Interviewer: What is the starting design, and how does it sit on its target?

Designer: It is an 89-residue minibinder that lays its first and third helices against the bacterial CRISPR-associated endoribonuclease Cas2. The binding outcomes are predictions, and the complexes behind them are modeled, not measured.

Interviewer: The target sequence is: MISENTKSFVVIAYDITDDKRRRKLAKFLEGYGDRVQYSVFEARLNKRQLMYVAGKIKRLIDEEEDSVRIYVLCNSCVEKIKVIGLGEIFELDFVYII

The starting binder is: GKPLTDEEILELFYSFSDPFDDLQENPNPTDEELQDLVRRFEYMRDRLAANAGVSASQPGYLDYFSPDDRDLFENIQREFRRFLRRYQQ

Co-folded model of the target and the binder:
């Protein structure tokens, strides 16, 4: 039987002012998604994982100095994502964690 | 006991993952620090199992977890086991 554990495509973009906080957040996100830009991760997350990740982000950042945007995309919107640029070829593992 | 709310379940996960994040920043954790982290993992596991109506000492206890909670728990367990292997030997 196929699980009803439906995953959404999630883009996480962050602007963290402190180097130590930024490193900790990036290391955490590597367990859940792929870094596609210096401050952008993409992930496939189910509902519990999204709640957990969002809550962890709040715990890792300084809300007075930092900002994080979490975009939850529908499947049809994911199909429209354009990837432009040479540097993305070696790290283009769309929706997969290596 | 009453079933845990979603927020309480997340707090159990954070009770382990917060100190785990902190310790991963330390290149030379002490044995005491590693053992404390093991105890925190066991506390999280035991509380999640009890919430699912089972003891963590029972083989197959993860089968009682919701699929979403199991997926998250197994991911955390895998990361923790990988971390611990660095300090075995």
């Amino acid at each position: 039987m196929i699980s009803e554990n439906t995953k959404s495509f999630v883009v996480i973009a962050y602007d963290i002012t402190d180097d130590k906080r930024r490193r900790k957040l990036a290391k955490f996100l590597e367990g859940y998604g792929d870094r596609v830009q210096y401050s952008v991760f993409e992930a496939r997350l189910n509902k519990r994982q999204l709640m957990y990740v969002a809550g962890k982000i709040k715990r890792l950042i300084d809300e007075e100095e930092d900002s994080v945007r979490i975009y939850v995309l529908c499947n049809s919107c994911v199909e429209k994502i354009k990837v432009i640029g040479l540097g993305e070829i070696f790290e283009l593992d769309f929706v997969y964690i290596i | 006991g009453k079933p845990l709310t979603d927020e309480e379940i997340l707090e159990l996960f954070y009770s382990f993952s917060d100190p785990f994040d902190d310790l991963q920043e330390n290149p030379n954790p002490t044995d005491e620090e590693l053992q404390d982290l093991v105890r925190r993992f066991e506390y999280m596991r035991d509380r999640l199992a009890a919430n699912a109506g089972v003891s963590a000492s029972q083989p197959g206890y993860l089968d009682y977890f919701s699929p979403d909670d199991r997926d998250l728990f197994e991911n955390i367990q895998r990361e923790f086991r990988r971390f611990l292997r660095r300090y075995q030997q």

What meets what?

Designer: The binder's Leu10, Phe13 and Tyr14 in helix 1, and Leu72 and Ile76 in helix 3, gather around the target's Tyr52. Acidic binder residues surround them, pairing with the target's Arg23, Lys24, Arg48, Lys56 and Arg59.

Interviewer: Take tryptophan in place of Asp68 and valine in place of Glu79, both in the binder's helix 3.

Designer: Asp68 rests against the target's Asn46 and Arg48, while Glu79 grazes its Gly31. This mutant ranks worse. The tryptophan keeps Arg48 but trades Asn46 for the target's Glu4, and the valine still only brushes Gly31. Removing two acids near a basic surface may be the cost.

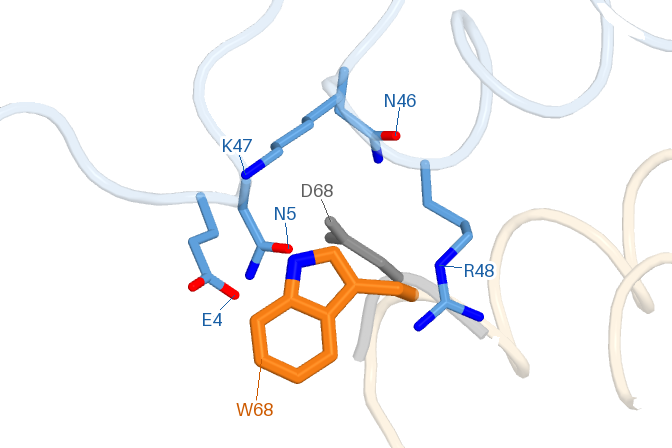
Tryptophan in place of Asp68 near the target's Glu4, Asn46 and Arg48, with the old side chain gray, the new one orange and target residues blue. Throughout, dashed lines are the polar contacts of just the one model drawn; the text goes by what most predictions agree on, which may be fewer bonds.

Interviewer: What about glutamine in place of Glu11, phenylalanine in place of Ser17 and tyrosine in place of Glu25?

Designer: Along helix 1, the glutamates form salt bridges with the target's Arg59 and Arg23, and Ser17 hydrogen-bonds to its Tyr52 and Lys56. Predicted binding is far weaker. No reliable placement emerges, so I can only suspect lost charge pairs or crowding at position 17.

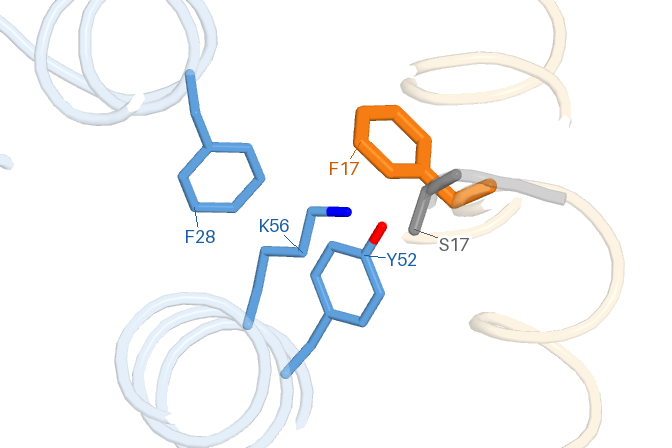
Phenylalanine in place of Ser17, with the target's Phe28, Tyr52 and Lys56.

Interviewer: And leucine in place of Asp6, with glycine in place of Asp69?

Designer: Both aspartates pair with the target's Arg48, from opposite binder helices. Computed binding hardly moves, so the starting design remains the incumbent. The leucine lies against the target's Arg48 and Met51, and the binder's Asp71 gains a hydrogen bond to the target's Gln49, perhaps offsetting the lost salt bridges.

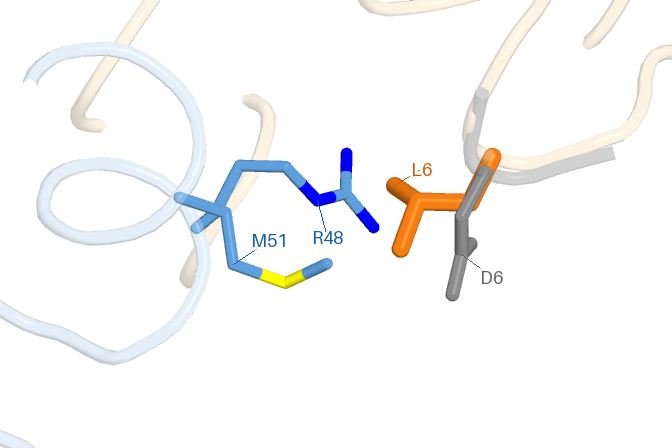
Leucine in place of Asp6, beside the target's Arg48 and Met51.

Interviewer: Suppose we put glutamine in place of Ile9, phenylalanine in place of Leu72 and alanine in place of Glu79.

Designer: Ile9 and Glu79 only skim the target, but Leu72 nestles against its Tyr32 and Tyr52. The mutant ranks far worse. Although the glutamine hydrogen-bonds to the target's Arg48, the phenylalanine leaves Tyr32, and the binder's Ser17 loses its bond to Tyr52. The ring may disturb the central fit, though it isn't tested alone.

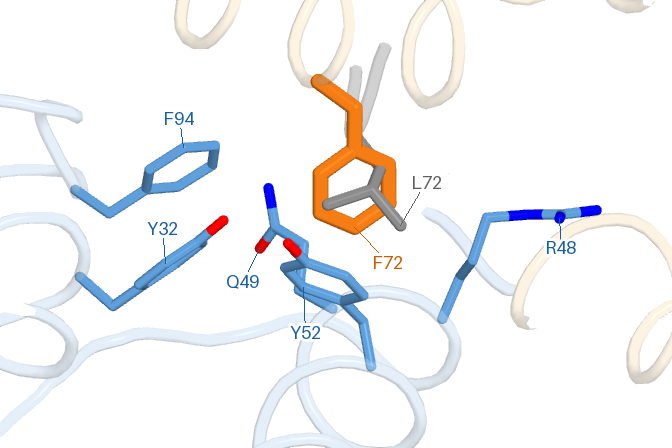
Phenylalanine in place of Leu72, among the target's Tyr32, Arg48, Gln49 and Tyr52.

Interviewer: How does methionine in place of Glu25 fare?

Designer: Glu25, in helix 1, pairs with the target's Arg23 and leans on its Lys24. The mutation is expected to enhance affinity, and this mutant becomes the incumbent. Methionine lies along both residues. Arginine and lysine have greasy stems beneath their charged tips, and covering those may be worth more than an exposed salt bridge.

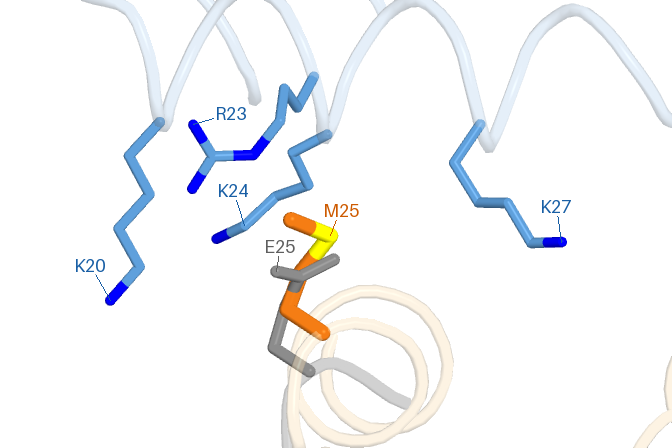
Methionine in place of Glu25, with the target's Arg23, Lys24 and Lys27.

Interviewer: Now histidine in place of Tyr14.

Designer: Tyr14 spreads across the target's Tyr52, Gly55, Lys56 and Arg59, and hydrogen-bonds to the Tyr52 backbone. Computed binding goes down. Histidine loses that bond and the Gly55 contact. Its smaller, more polar ring probably covers the patch less well.

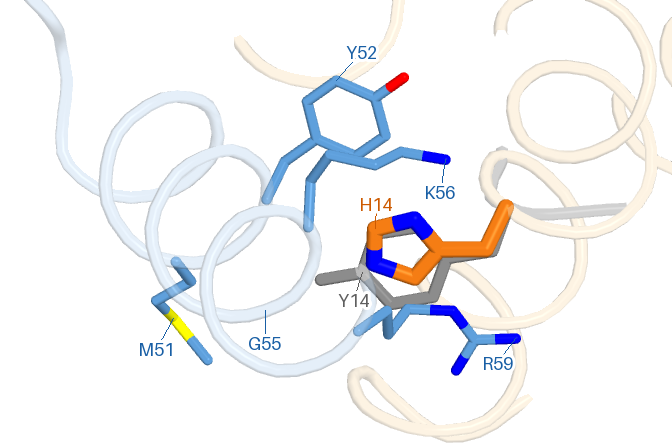
Histidine in place of Tyr14, facing the target's Tyr52, Gly55, Lys56 and Arg59.

Interviewer: What happens with glutamate in place of Asp71 and glutamine in place of Glu79?

Designer: In the incumbent, Asp71 hydrogen-bonds to the target's Asn46 and Gln49, and Glu79 rests on its Gly31. Predicted binding is stronger, so both mutations carry forward. The longer Glu71 keeps Asn46 and reaches a salt bridge with the target's Lys7. Gln79 hydrogen-bonds to the target's Tyr32, which the binder's Asn75 stops doing. Either mutation could be responsible.

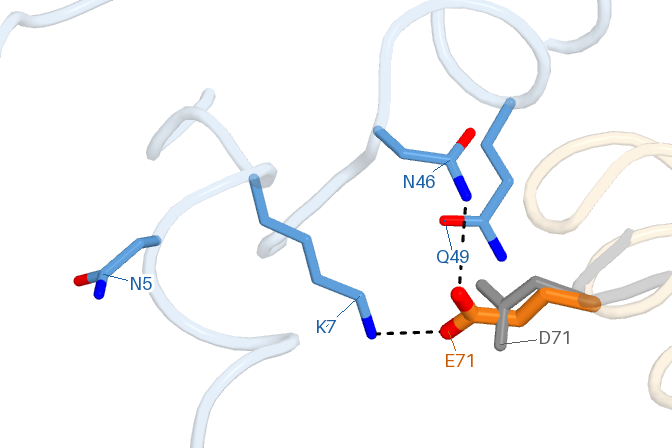
Glutamate in place of Asp71, near the target's Lys7, Asn46 and Gln49.

Interviewer: Consider phenylalanine in place of Tyr14, with lysine in place of Arg86.

Designer: Tyr14 has its broad contact and backbone hydrogen bond, while Arg86, in helix 3, now has no lasting partner. The mutant ranks about the same and isn't kept. Phenylalanine covers the same target residues without the bond, and the lysine sits near the target's like-charged Lys27. Set beside histidine, this suggests the ring matters more than the hydroxyl.

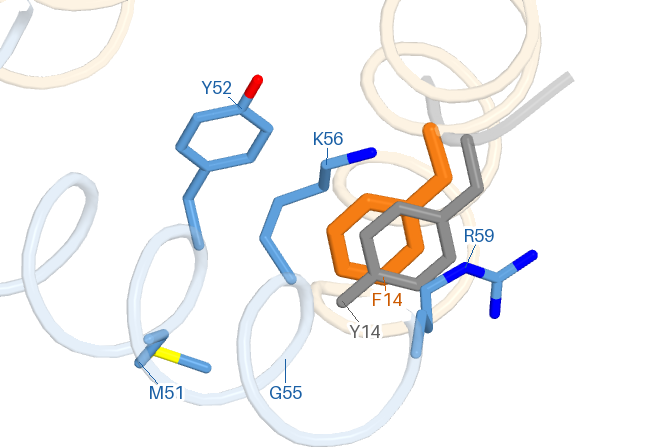
Phenylalanine in place of Tyr14, against the target's Tyr52, Gly55, Lys56 and Arg59.

Interviewer: And methionine in place of Glu11, plus asparagine in place of Asp18?

Designer: Both acids pair with the target's Arg59, and Asp18 also with its Lys56. This is expected to be a weaker binder. Methionine finds no regular partner, and asparagine hydrogen-bonds to Lys56 but merely rests against Arg59. The binder's Tyr14 also slips off Arg59. This basic patch seems to need some negative charge opposite it.

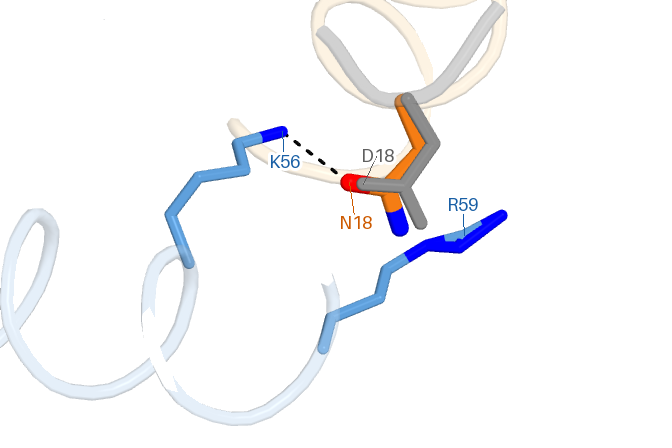
Asparagine in place of Asp18, with the target's Lys56 and Arg59.

Interviewer: What of leucine in place of Asp18 and phenylalanine in place of Leu72?

Designer: Asp18 holds those salt bridges, and Leu72 now touches the target's Tyr32, Arg48, Gln49 and Tyr52. Computed binding drops sharply. Leu18 makes only nonpolar contacts, and Phe72 again leaves Tyr32. The binder's Phe13 loses touch with Tyr52, and its Ser17 loses the bond there. That echoes the earlier Phe72 mutant, hinting that the ring unsettles helix 1.

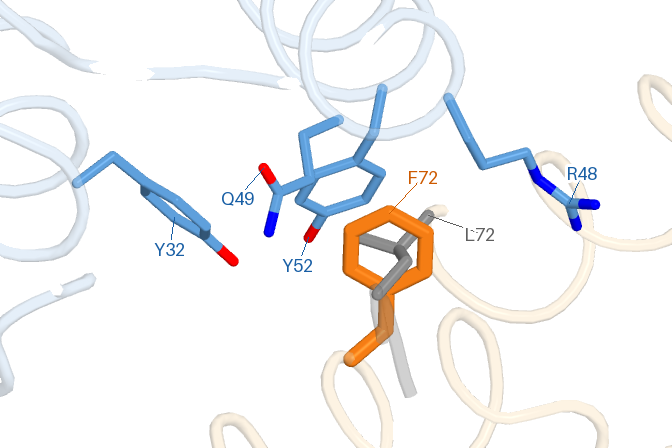
Phenylalanine in place of Leu72, beside the target's Tyr32, Arg48, Gln49 and Tyr52.

Interviewer: Take arginine in place of Asp6, tyrosine in place of Asp22 and leucine in place of Ile76.

Designer: The aspartates pair with the target's Arg48 and Lys24 respectively, and Ile76 presses against its Tyr52. Together the mutations are expected to reduce affinity greatly. Arg6 puts positive charge beside Arg48, Tyr22 hardly reaches Lys24, and Leu76 only grazes the target's tyrosines. Repulsion and looser packing could both contribute.

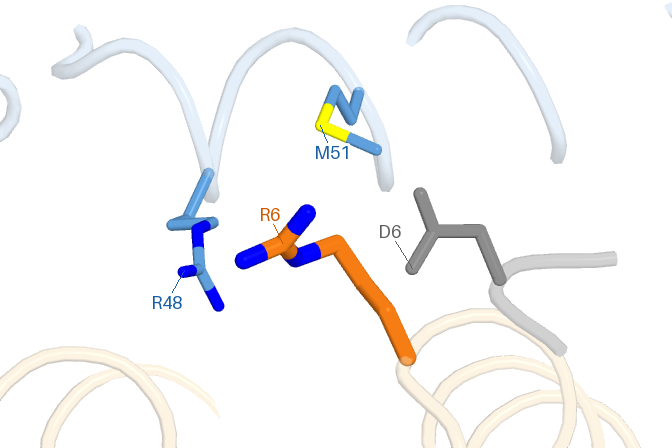
Arginine in place of Asp6, near the target's Arg48 and Met51.

Interviewer: How about histidine in place of Asp68, alone?

Designer: Asp68 still lies against the target's Asn46 and Arg48. Predicted binding is essentially unchanged, and the incumbent stays. Histidine hydrogen-bonds to the target's Glu4 and Arg48 but leaves Asn46, apparently an even exchange. An acid doesn't seem essential here.

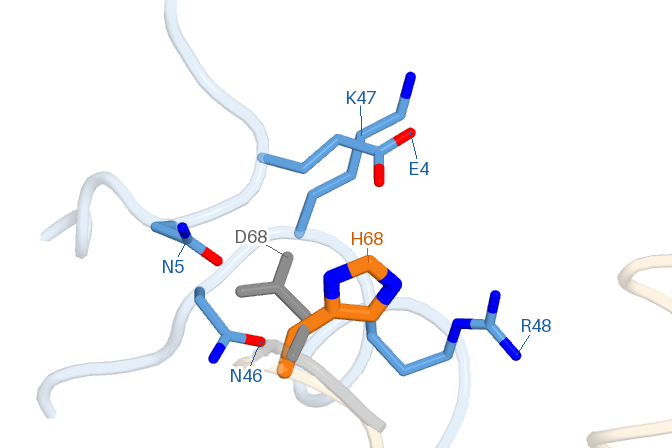
Histidine in place of Asp68, with the target's Glu4, Asn46 and Arg48.

Interviewer: And tyrosine in place of Asp68, methionine in place of Asn75 and methionine in place of Ile76?

Designer: Asp68 sits as before, Asn75 touches the target's Tyr32 and bonds to its Gly31 backbone, and Ile76 meets its Tyr52. This mutant ranks worse. The tyrosine adds a bond to the target's Glu4 backbone, and both methionines keep their aromatic neighbors. However, Met75 cannot make the Gly31 bond, and the binder's Gln79 switches its own from Tyr32 to Gly31. That thinner polar network may explain the decline.

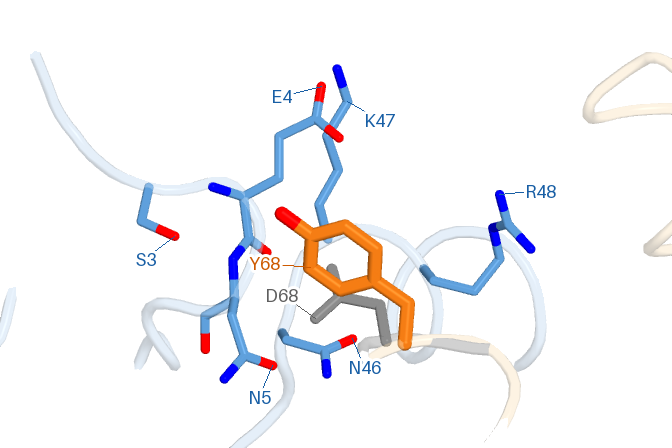
Tyrosine in place of Asp68, near the target's Glu4, Asn46 and Arg48.

Interviewer: What about alanine in place of Leu12, glycine in place of Ser17 and threonine in place of Asp21?

Designer: In helix 1, Leu12 has no lasting target contact, Ser17 hydrogen-bonds to the target's Tyr52 and Lys56, and Asp21 pairs with that lysine. Computed binding goes up, making this the incumbent. Ala12 stays clear, Gly17 bonds to Lys56 through its backbone, and Thr21 bonds to Lys56 while touching the target's Lys24. The binder's Met25 also gains the target's Lys27, though Tyr14 loses its backbone bond and Leu72 leaves Tyr32. Trimming side chains may let the helix settle differently, but no single mutation can take the credit.

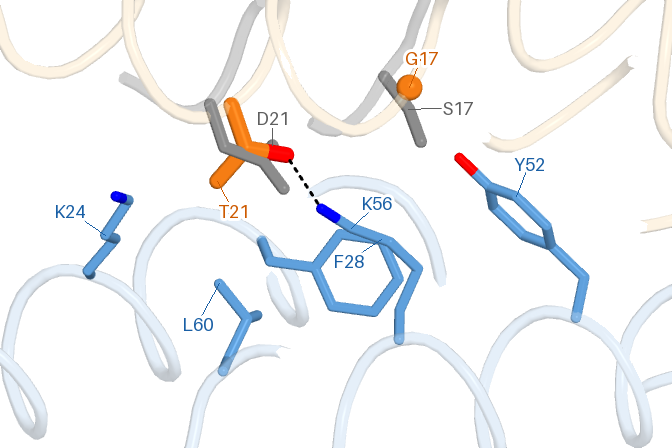
Threonine in place of Asp21 and glycine in place of Ser17, with the target's Lys24, Phe28, Tyr52 and Lys56.

Interviewer: Suppose we have leucine in place of Glu11 and alanine in place of Leu72.

Designer: Glu11 pairs with the target's Arg59, and Leu72 fits against its Arg48, Gln49 and Tyr52. The mutant is expected to be a much weaker binder. Its position on the target is uncertain, but alanine would plausibly leave a central hollow, while leucine at 11 forfeits the charge pair.

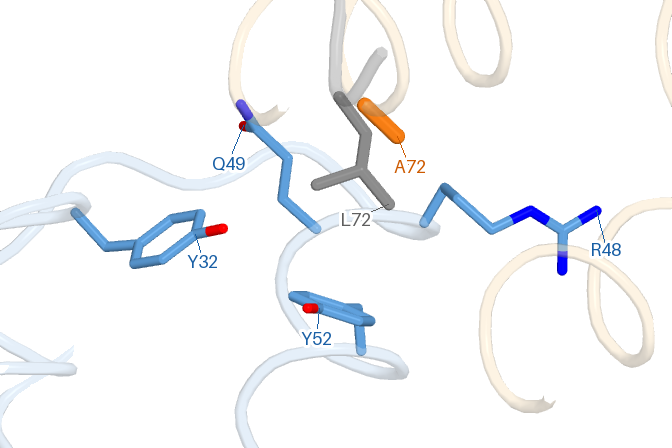
Alanine in place of Leu72, overlaid on the incumbent's pose by the target's Tyr32, Arg48, Gln49 and Tyr52.

Interviewer: And tyrosine in place of Asp22, with asparagine in place of Ile76?

Designer: Asp22 has its salt bridge to the target's Lys24, and Ile76 its contact with the target's Tyr52. Predicted binding falls steeply, again without a trustworthy arrangement to inspect. A polar amide may suit the nonpolar center poorly, though both mutants carrying Tyr22 fare badly, so that could matter too.

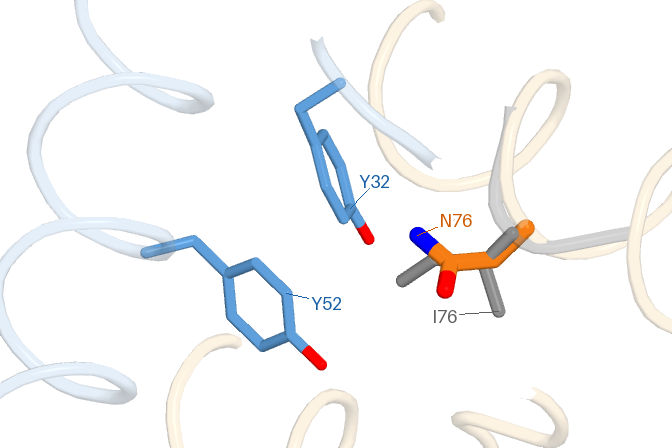
Asparagine in place of Ile76, superimposed on the incumbent's pose near the target's Tyr32 and Tyr52.

Interviewer: What does glutamate in place of Asp6 do?

Designer: Asp6 pairs with the target's Arg48 and touches its Met51. The mutant ranks level with the incumbent and isn't adopted. Glutamate keeps the salt bridge without the Met51 contact, so either length of acid appears to serve.

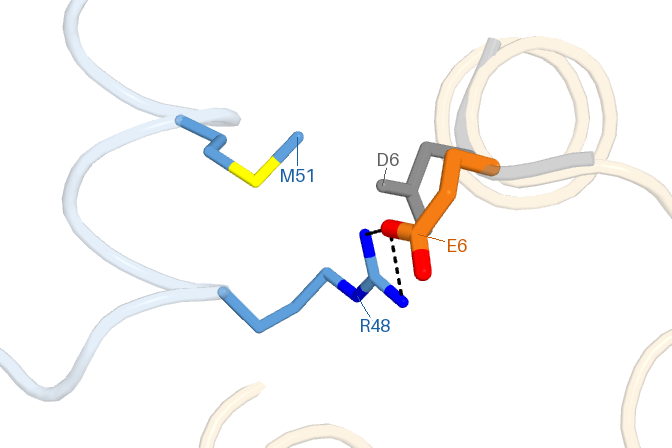
Glutamate in place of Asp6, with the target's Arg48 and Met51.

Interviewer: Take tyrosine in place of Leu10, glutamate in place of Gln24 and isoleucine in place of Leu72.

Designer: Leu10 lies against the target's Met51 and Tyr52, Gln24 against its Lys27, and Leu72 against its Arg48, Gln49 and Tyr52. This one ranks far worse. Tyr10 extends to Arg48, while Ile72 loses it and the binder's Ile9 does too. Glu24 touches Lys27 without forming a salt bridge. Altered shapes may spoil the central fit, but the contacts don't clearly explain so large a drop.

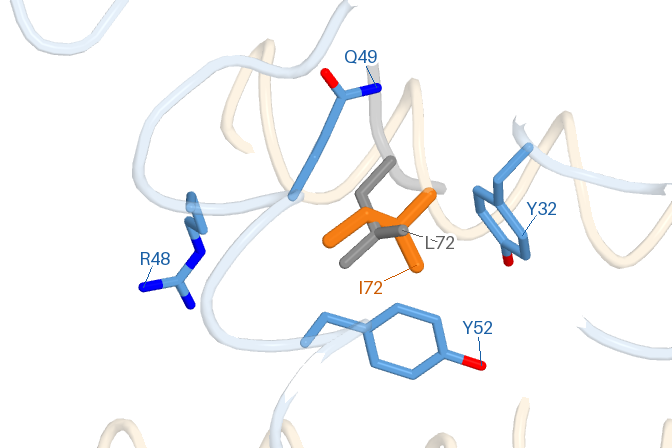
Isoleucine in place of Leu72, among the target's Tyr32, Arg48, Gln49 and Tyr52.

Interviewer: Which design comes out best overall?

Designer: The one carrying Ala12, Gly17, Thr21, Met25, Glu71 and Gln79. It ranks far better than the start, with a confidently modeled interface.

Its sequence is: GKPLTDEEILEAFYSFGDPFTDLQMNPNPTDEELQDLVRRFEYMRDRLAANAGVSASQPGYLDYFSPDDRELFENIQRQFRRFLRRYQQ

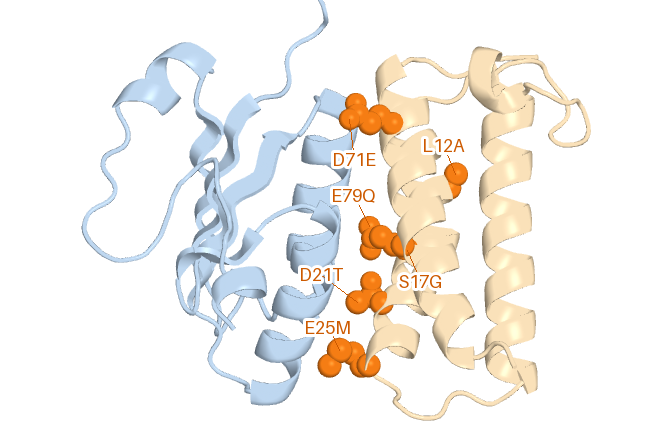
The final complex, with the target pale blue, the binder pale orange and side chains that differ from the start as orange spheres.

Interviewer: So what does this target want from a binder?

Designer: The predictions favor a snug nonpolar cluster around the target's Tyr52, made by the binder's Leu10, Phe13, Leu72, Ile76 and a tyrosine or phenylalanine at 14. Around it they favor acids at binder positions 11, 18, 22 and 71, facing the target's Arg59, Lys56, Lys24 and Lys7. They also favor small residues at 17 and 21, methionine at 25 along the basic side chains, and amides at 75 and 79 by the target's Gly31 and Tyr32. Binder positions 6, 68 and 69 allow some variation.

The things to avoid, mostly inferred from combined mutations, are reshaping Leu72 or Ile76, histidine at 14, bulk at 17 or 22, positive charge beside the target's Arg48, and stripping the acids that face its Arg59.